# Substitutions in a minibinder against a DUF2750 protein

The target is a DUF2750 domain-containing protein from Alteromonadaceae.

Target sequence: MLKDDEFINLNPDQRIAKFFETVNAQGELFILNDDDGCVMLTSDDEEGVPVWPTASLASMWADQEWEHCEAKAISLDVWLSRWTEGLSKDFLNVIIAPLPAEESELMTPEDFADKLA

Starting minibinder: SLRKVTAEELEKAKKTDDPIEMRRFVLKVPRSELGFFYGTLPVKKLRDPEYVKKLIEDFREFLRKKGFSEKQINKLVNVLIEIIPDIIKYFGDV

Structure prediction before any mutation:
Amino acid sequence: MLKDDEFINLNPDQRIAKFFETVNAQGELFILNDDDGCVMLTSDDEEGVPVWPTASLASMWADQEWEHCEAKAISLDVWLSRWTEGLSKDFLNVIIAPLPAEESELMTPEDFADKLA
Amino acid sequence: SLRKVTAEELEKAKKTDDPIEMRRFVLKVPRSELGFFYGTLPVKKLRDPEYVKKLIEDFREFLRKKGFSEKQINKLVNVLIEIIPDIIKYFGDV
């Protein structure tokens, strides 16, 4: 089981690798929902959907800006069949496991999907 | 956090027939100029007919104030109308 402290203490490249290892093994990833829908972020003038490998990491990030949000699991099957196309059509990126006060890795939805399963 | 639409972007949108350019512009204006889609992919709000009606009305008014022709306004509004069910289809619960 991936622990938050273990993940946070990895360097950025290690966190990206651990993210994919974790989600591919568990078959799901996590987003943040508010009352209206999925949270989006702006990073370096690009927009994207943040994703996390665990509900706990998603919730830790939310404590800073989105305290009313909840982590929601999305299966990789639903992600590959629906979210990938939707994000591509709306010119949205995937933001990989953003942490507070850290730079984040962005991927196109196509490149992100290529690393899943 | 979103940048406002520039004069160059507006002039390009007044003339374009490119579906990709039209969709990009139509996604930007509600977020950056009209206060819709703030911070979320808002599936629940997009199922509300009053929210959608106001979004479309405000979008038409914005384009008229910026000097878009009625022909171009109708084309861009049709793109916006197509985007709404797509967001629900791709990001909504089934």

Nothing here was measured: all structures and all effects on binding are a model's predictions.

1. Q: How does R31Q+L41K compare with the starting design, our first reference? A: It is predicted to bind far more weakly, and the model cannot place it reliably on the target. In the reference, binder Arg31, in the second helix, lies against target Met40 and forms a salt bridge with Glu47. Binder Leu41, in a loop, nestles among target Cys38, Met40 and Leu92. Glutamine gives up the charge pairing and lysine brings a charge into a greasy patch, so either could be responsible.

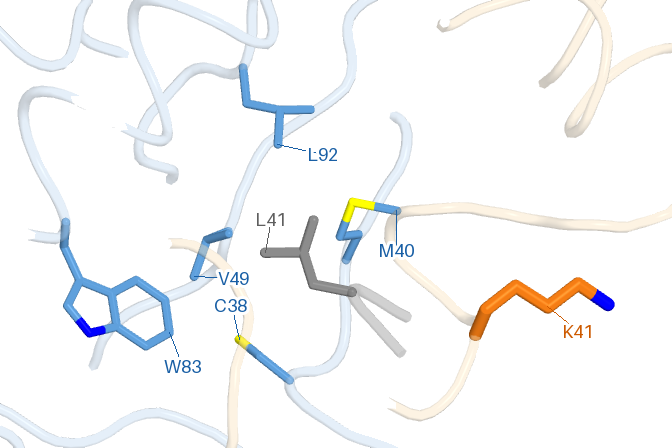
L41K laid onto the reference pose near target Cys38, Met40 and Leu92, with the old side chain gray, the new one orange and target residues blue. Each close-up shows one of several predicted models, with close polar atoms joined by dashes; the text counts only contacts that most of the models share.

2. Q: What does I20L+Y90Q do? A: The pair is computed to be strongly unfavorable, with no trustworthy complex. Binder Ile20, in the second helix, normally touches target Phe91. Binder Tyr90, in the last helix, spreads across target Arg82, Glu85, Gly86 and Lys89, hydrogen bonding to Glu85. Glutamine can make hydrogen bonds but has no broad ring to cover a helix surface. That is a plausible cost, though the round does not separate it from the change at position 20.

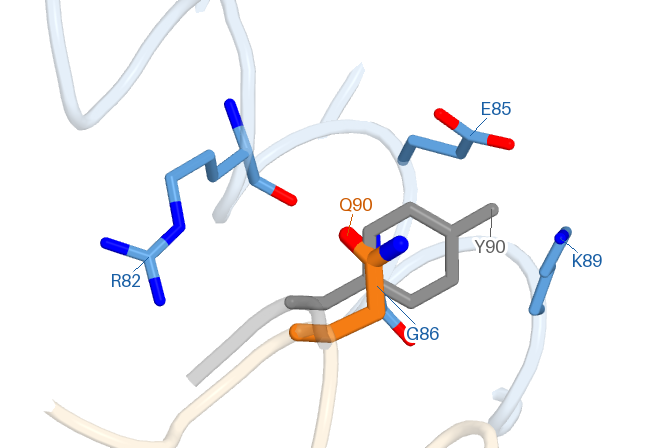
Y90Q beside target Arg82, Glu85, Gly86 and Lys89.

3. Q: What happens with G39Y+F91W? A: The variant is far inferior by the score, and its placement is uncertain. In the reference, binder Gly39 makes a backbone hydrogen bond with target Met40, while binder Phe91, in the last helix, sits against target Trp83, Gly86 and Leu87. Both substitutions add bulk where the chains come close, so crowding at either site could explain the result.

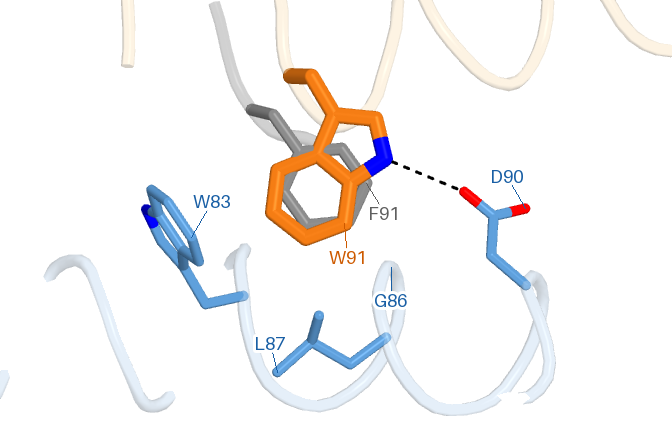
F91W with target Trp83, Gly86, Leu87 and Asp90.

4. Q: And F91L by itself? A: Predicted binding is much weaker, and no dependable pose emerges. This time the loss belongs to binder position 91. Leucine is hydrophobic too, but it is smaller and lacks a flat face. The surface formed by target Trp83, Gly86 and Leu87 appears to need the particular size and shape of phenylalanine.

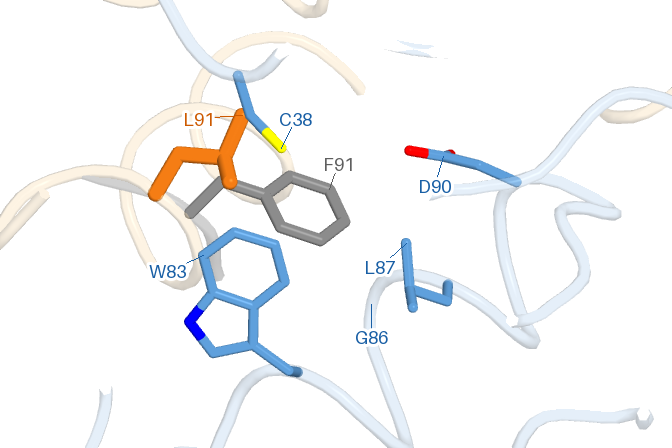
F91L among target Cys38, Trp83, Gly86, Leu87 and Asp90.

5. Q: How does L41K fare alone? A: It is computed to be highly unfavorable, leaving the binding mode unresolved. Binder Leu41 does two jobs: its backbone hydrogen bonds to target Cys38, and its side chain meets Cys38, Met40 and Leu92. Lysine's charged tip is probably costly in these nonpolar surroundings. This substitution is enough to produce a setback like that of round 1.

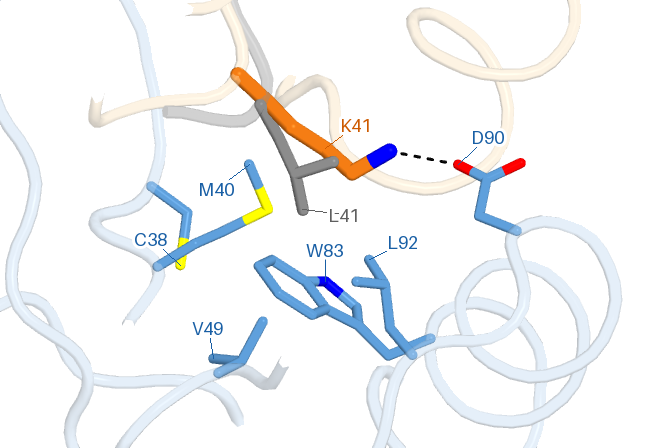
L41K near target Cys38, Met40, Val49, Trp83 and Leu92.

6. Q: What about L27I+L41K? A: This variant is predicted to bind more weakly than the reference. Binder Ile27, in the second helix, keeps leucine's contacts with target Asp90 and Phe91. Binder Lys41 only grazes target Asp36, Gly37, Cys38 and Leu92, and the backbone bond to Cys38 is gone, again suggesting a poor fit for lysine. The contacts do not explain why the setback is milder than with L41K alone.

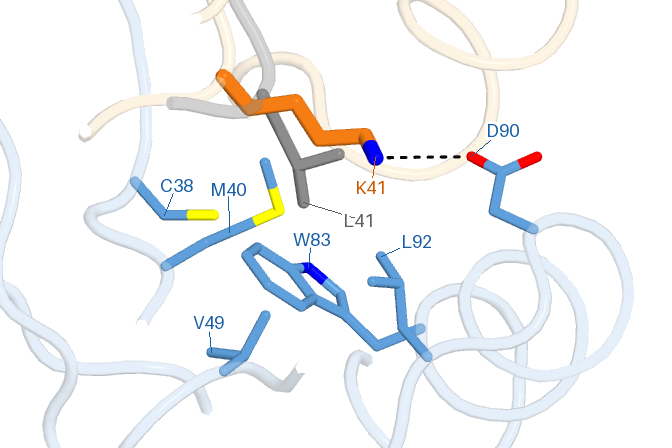
L41K shown with target Cys38, Met40, Trp83, Asp90 and Leu92.

7. Q: What is the effect of D86Y, in the last helix? A: It is much inferior by the score, and the model settles on no credible arrangement. Binder Asp86 forms a salt bridge with target Lys89 in the reference. Tyrosine removes the negative charge and adds a large ring, so the lysine probably needs an acidic partner here, although bulk may also contribute.

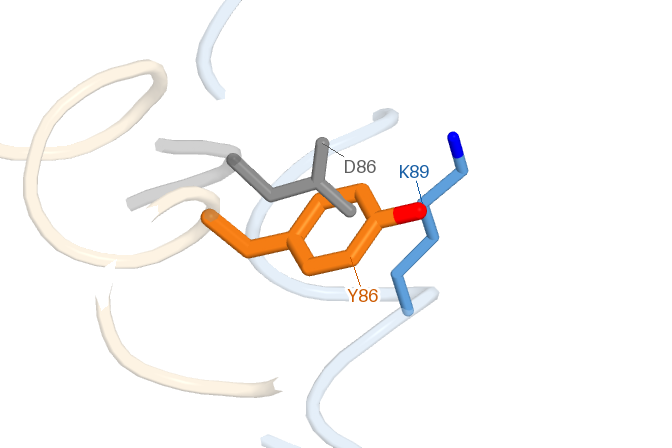
D86Y next to target Lys89.

8. Q: How does G39A+K45D turn out? A: The combination is computed to be very unfavorable and cannot be positioned with confidence. Binder Lys45, in the third helix, rests against target Asp36 and pairs with its charge, whereas aspartate would be expected to repel it. Alanine might also disturb the backbone bond between binder Gly39 and target Met40. Neither effect is isolated.

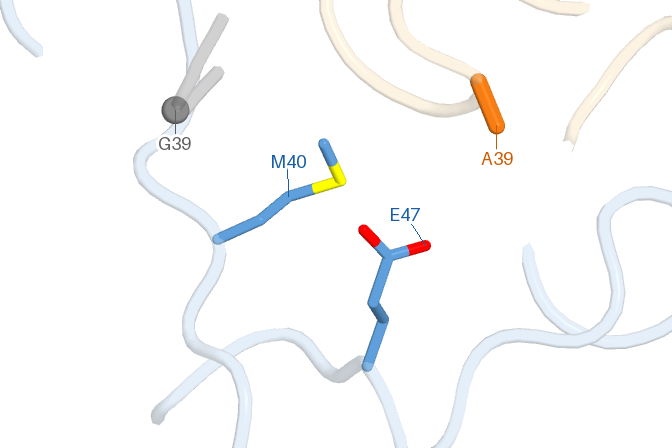
G39A laid onto the reference pose, with target Met40 and Glu47.

9. Q: Where does R31K+T40M land? A: It is about level with the reference by the score and is not carried forward. Binder Lys31 preserves the salt bridge to target Glu47 but loses arginine's contact with target Met40. In the binder's loop, the new methionine reaches target Gly37, Cys38 and Val39, where threonine rested mainly on Cys38. The substitutions may both be neutral, or they may offset each other.

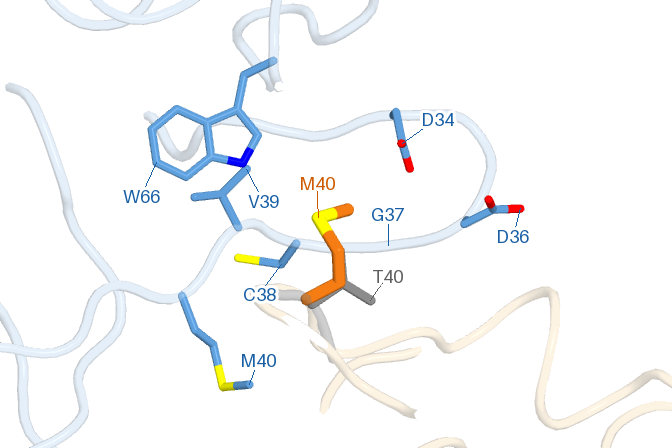
T40M alongside target Asp36, Gly37, Cys38, Val39 and Met40.

10. Q: What comes of P42E+K45G? A: Binding is predicted to be far weaker, with no reliable pose. Binder Pro42 only brushes target Asp36, but a glutamate there would bring negative charge near that aspartate. Glycine at binder position 45 removes the salt bridge to the same residue. Losing a proline and gaining a glycine could also loosen this stretch, whose Val43 and Lys44 make backbone hydrogen bonds with target Asp36.

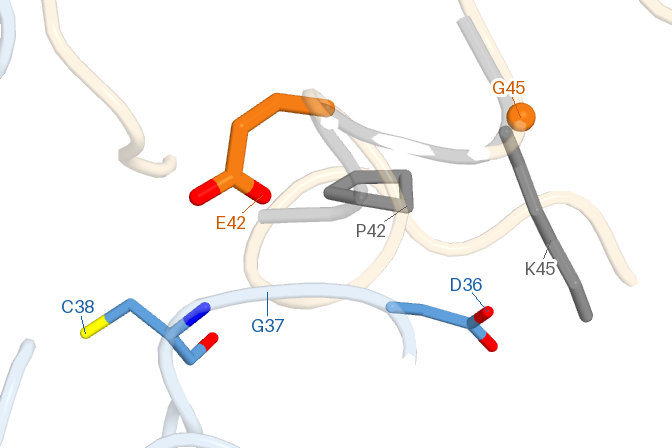
P42E+K45G laid onto the reference pose near target Asp36, Gly37 and Cys38.

11. Q: What does Y90F do? A: It is computed to be favorable and becomes the new reference. Binder Phe90 covers the same target residues as tyrosine did, Arg82, Glu85, Gly86 and Lys89, but without the hydrogen bond to Glu85. The ring therefore seems to be what counts, which also fits the glutamine variant in round 2. The hydroxyl may have cost more to pull away from water than its bond repaid.

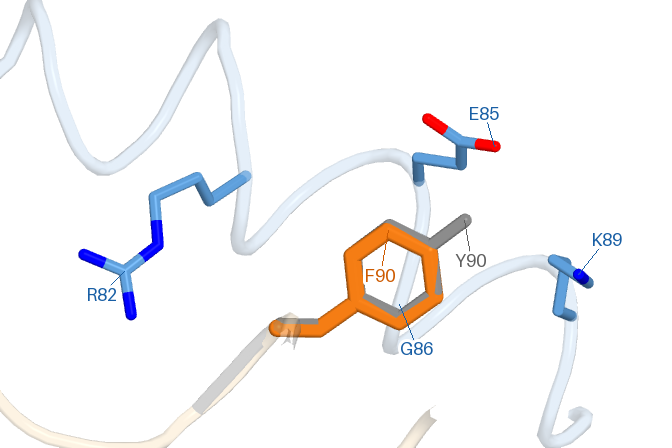
Y90F against target Arg82, Glu85, Gly86 and Lys89.

12. Q: How does L2R+V5P, near the N-terminus, perform? A: It is far inferior by the score, and the complex is poorly defined. In the reference, binder Leu2 leans on target Glu47, while binder Val5 makes no lasting contact with the target. Arginine looks like a natural partner for glutamate, so the contacts offer no ready explanation. Proline might distort the terminal backbone, but the two effects are entangled.

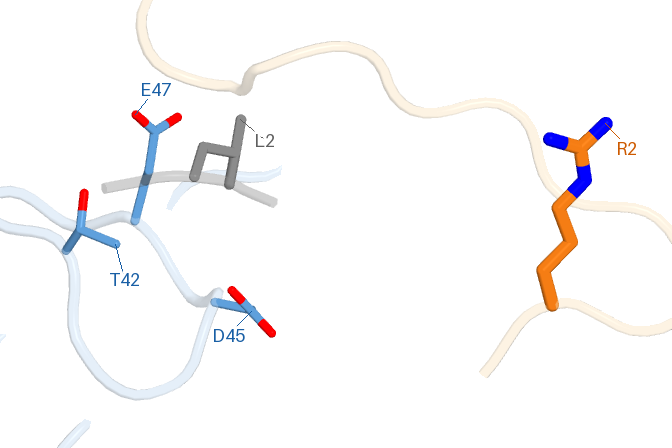
L2R laid onto the reference pose beside target Thr42, Asp45 and Glu47.

13. Q: What about E57K, in the fourth helix? A: The variant is predicted to bind more weakly. Neither glutamate nor lysine at this binder position touches the target consistently, so the contacts do not account for the loss. Reversing the charge might upset interactions within the binder itself.

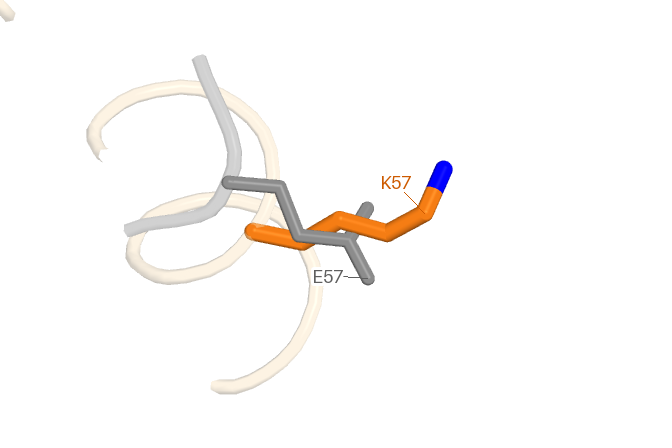
E57K, with no target residue close enough to be drawn.

14. Q: What is the result of F37S+T40F, both in a binder loop? A: The pair is computed to be strongly unfavorable. Binder Phe37 lightly touched target Met40, and serine loses even that. Binder Thr40 skimmed target Asp34 and the stretch from Asp36 to Met40, whereas phenylalanine grazes only Met40. Binder Leu41 also loses its contact with target Met40, and binder Asp93 its salt bridge to target Lys72. The loop may have shifted, though neither substitution can be singled out.

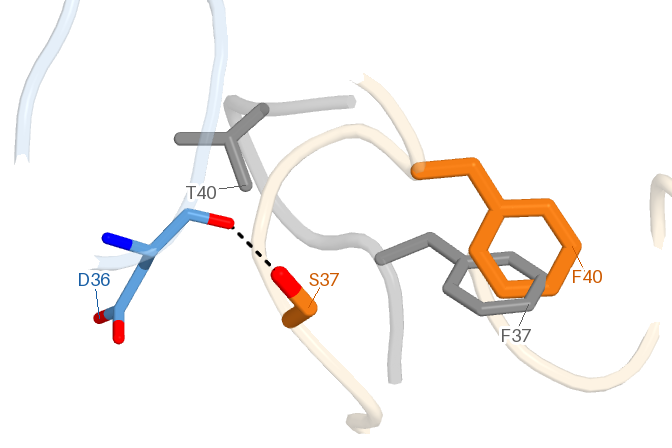
F37S+T40F near target Asp36, with the old binder laid onto the new pose.

15. Q: How does R23F, in the second helix, compare? A: Predicted binding is much weaker, and the model finds no convincing pose. Binder Arg23 forms a salt bridge with target Asp90, lies along target Lys89 and hydrogen bonds to that lysine's backbone. Phenylalanine can supply neither polar interaction. Together they apparently outweigh any repulsion between the arginine and the nearby lysine.

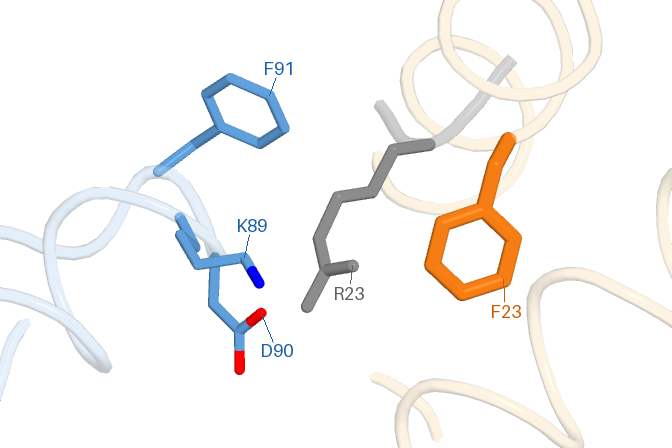
R23F with target Lys89, Asp90 and Phe91.

16. Q: What happens with L2R+R3M? A: It is markedly inferior by the score, a large drop. Binder Arg2 makes only glancing contact with target Thr42 and Glu47. Binder Met3 touches target Asp45 but cannot keep the salt bridge that Arg3 made there. A new contact between binder Lys44 and target Asp35 evidently does not compensate. The lost charge pair is a plausible contributor, but R3M is not tested alone.

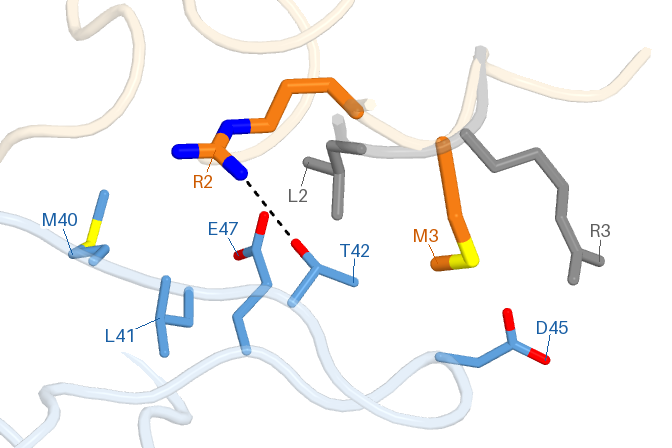
L2R+R3M near target Thr42, Asp45 and Glu47, with the old binder laid onto the new pose.

17. Q: How does I87N+F90K, in the last helix, fare? A: It is computed to be highly unfavorable, with no secure placement. Binder Ile87 has only marginal contact with target Asp90, though asparagine could weaken the binder's own helix. Lysine at binder position 90 removes the ring and puts a positive charge near target Arg82 and Lys89. The result fits a preference for a ring there without proving it.

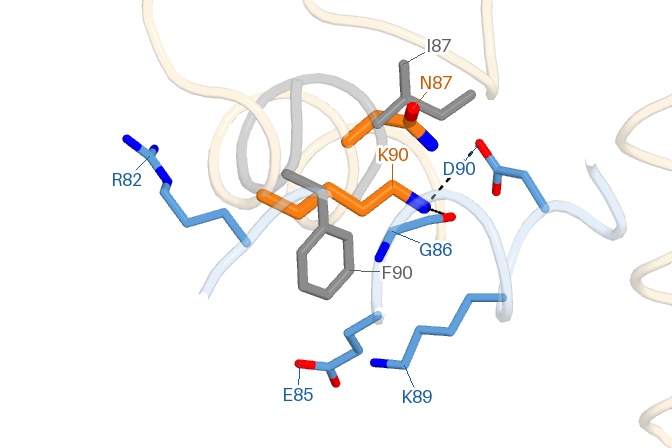
I87N+F90K beside target Arg82, Glu85, Gly86, Lys89 and Asp90.

18. Q: What does L2R do alone? A: It is predicted to bind more weakly. Binder Arg2 keeps leucine's contact with target Glu47 and adds a salt bridge to it, while binder Lys44 gains a hydrogen bond to the backbone of target Asp35. These gains do not explain a loss. Exposed salt bridges often contribute little, because water already satisfies both charges.

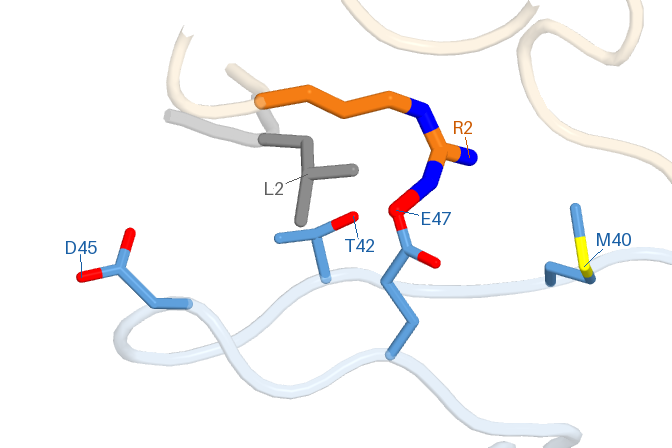
L2R with target Met40, Thr42, Asp45 and Glu47.

19. Q: And L2R+P85E? A: This variant is superior by the score and becomes the reference. Neither binder Arg2 nor binder Glu85, in the last helix, holds a persistent contact with the target. Binder Ser1 gains a hydrogen bond from its backbone to target Glu47, binder Thr40 settles against target Cys38, and binder Arg31 loses its salt bridge to Glu47. Since L2R alone is unfavorable, P85E makes the difference in this background. Replacing proline may steady the helix that carries binder Phe90 and Phe91, but the contacts do not establish that.

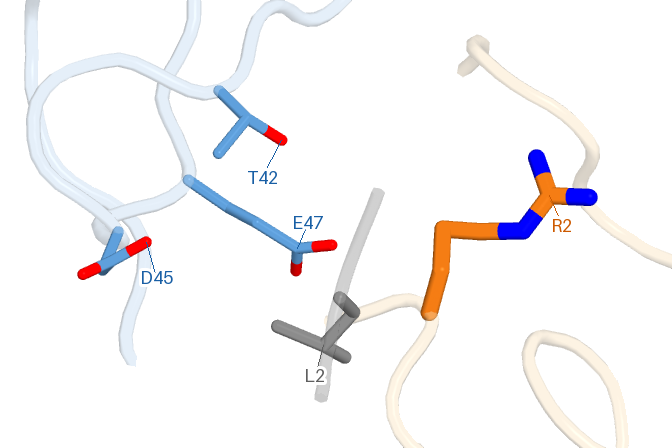
L2R near target Thr42, Asp45 and Glu47.

The best design overall carries L2R+P85E+Y90F. It is predicted to bind far more tightly than the starting design, and its interface is modelled with confidence.

Final sequence: SRRKVTAEELEKAKKTDDPIEMRRFVLKVPRSELGFFYGTLPVKKLRDPEYVKKLIEDFREFLRKKGFSEKQINKLVNVLIEIIEDIIKFFGDV

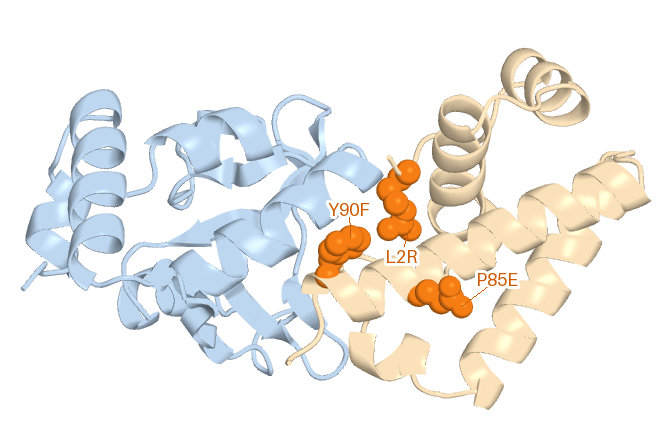
The final complex, with the target pale blue, the binder pale orange and the side chains that differ from the start as orange spheres.

So what does this target want? Against its helical stretch from Arg82 to Asp90, the predictions favor phenylalanine at binder positions 90 and 91. At 90 it does better than tyrosine, and at 91 leucine is no substitute. They also favor complementary charges, with binder Arg23 facing target Asp90 and binder Asp86 facing target Lys89. Binder Ile20, Arg24 and Leu27 surround target Phe91, and binder Asp93 pairs with target Lys72, although none of these is tested alone.

Along target Asp36 to Met40, the predictions favor keeping the backbone hydrogen bonds made by binder Gly39, Leu41, Val43 and Lys44, with a nonpolar leucine at 41. Glycine at 39 and lysine at 45 look worth keeping too, though they were changed only in pairs. The salt bridge from binder Arg31 to target Glu47 seems dispensable, since the best design lacks it. Away from the interface, glutamate is favored over proline at binder position 85, at least alongside Arg2.

The predictions argue against lysine at binder position 41 or 57, against trading the charges at 23 and 86 for aromatic rings, and against assuming that one more salt bridge will help.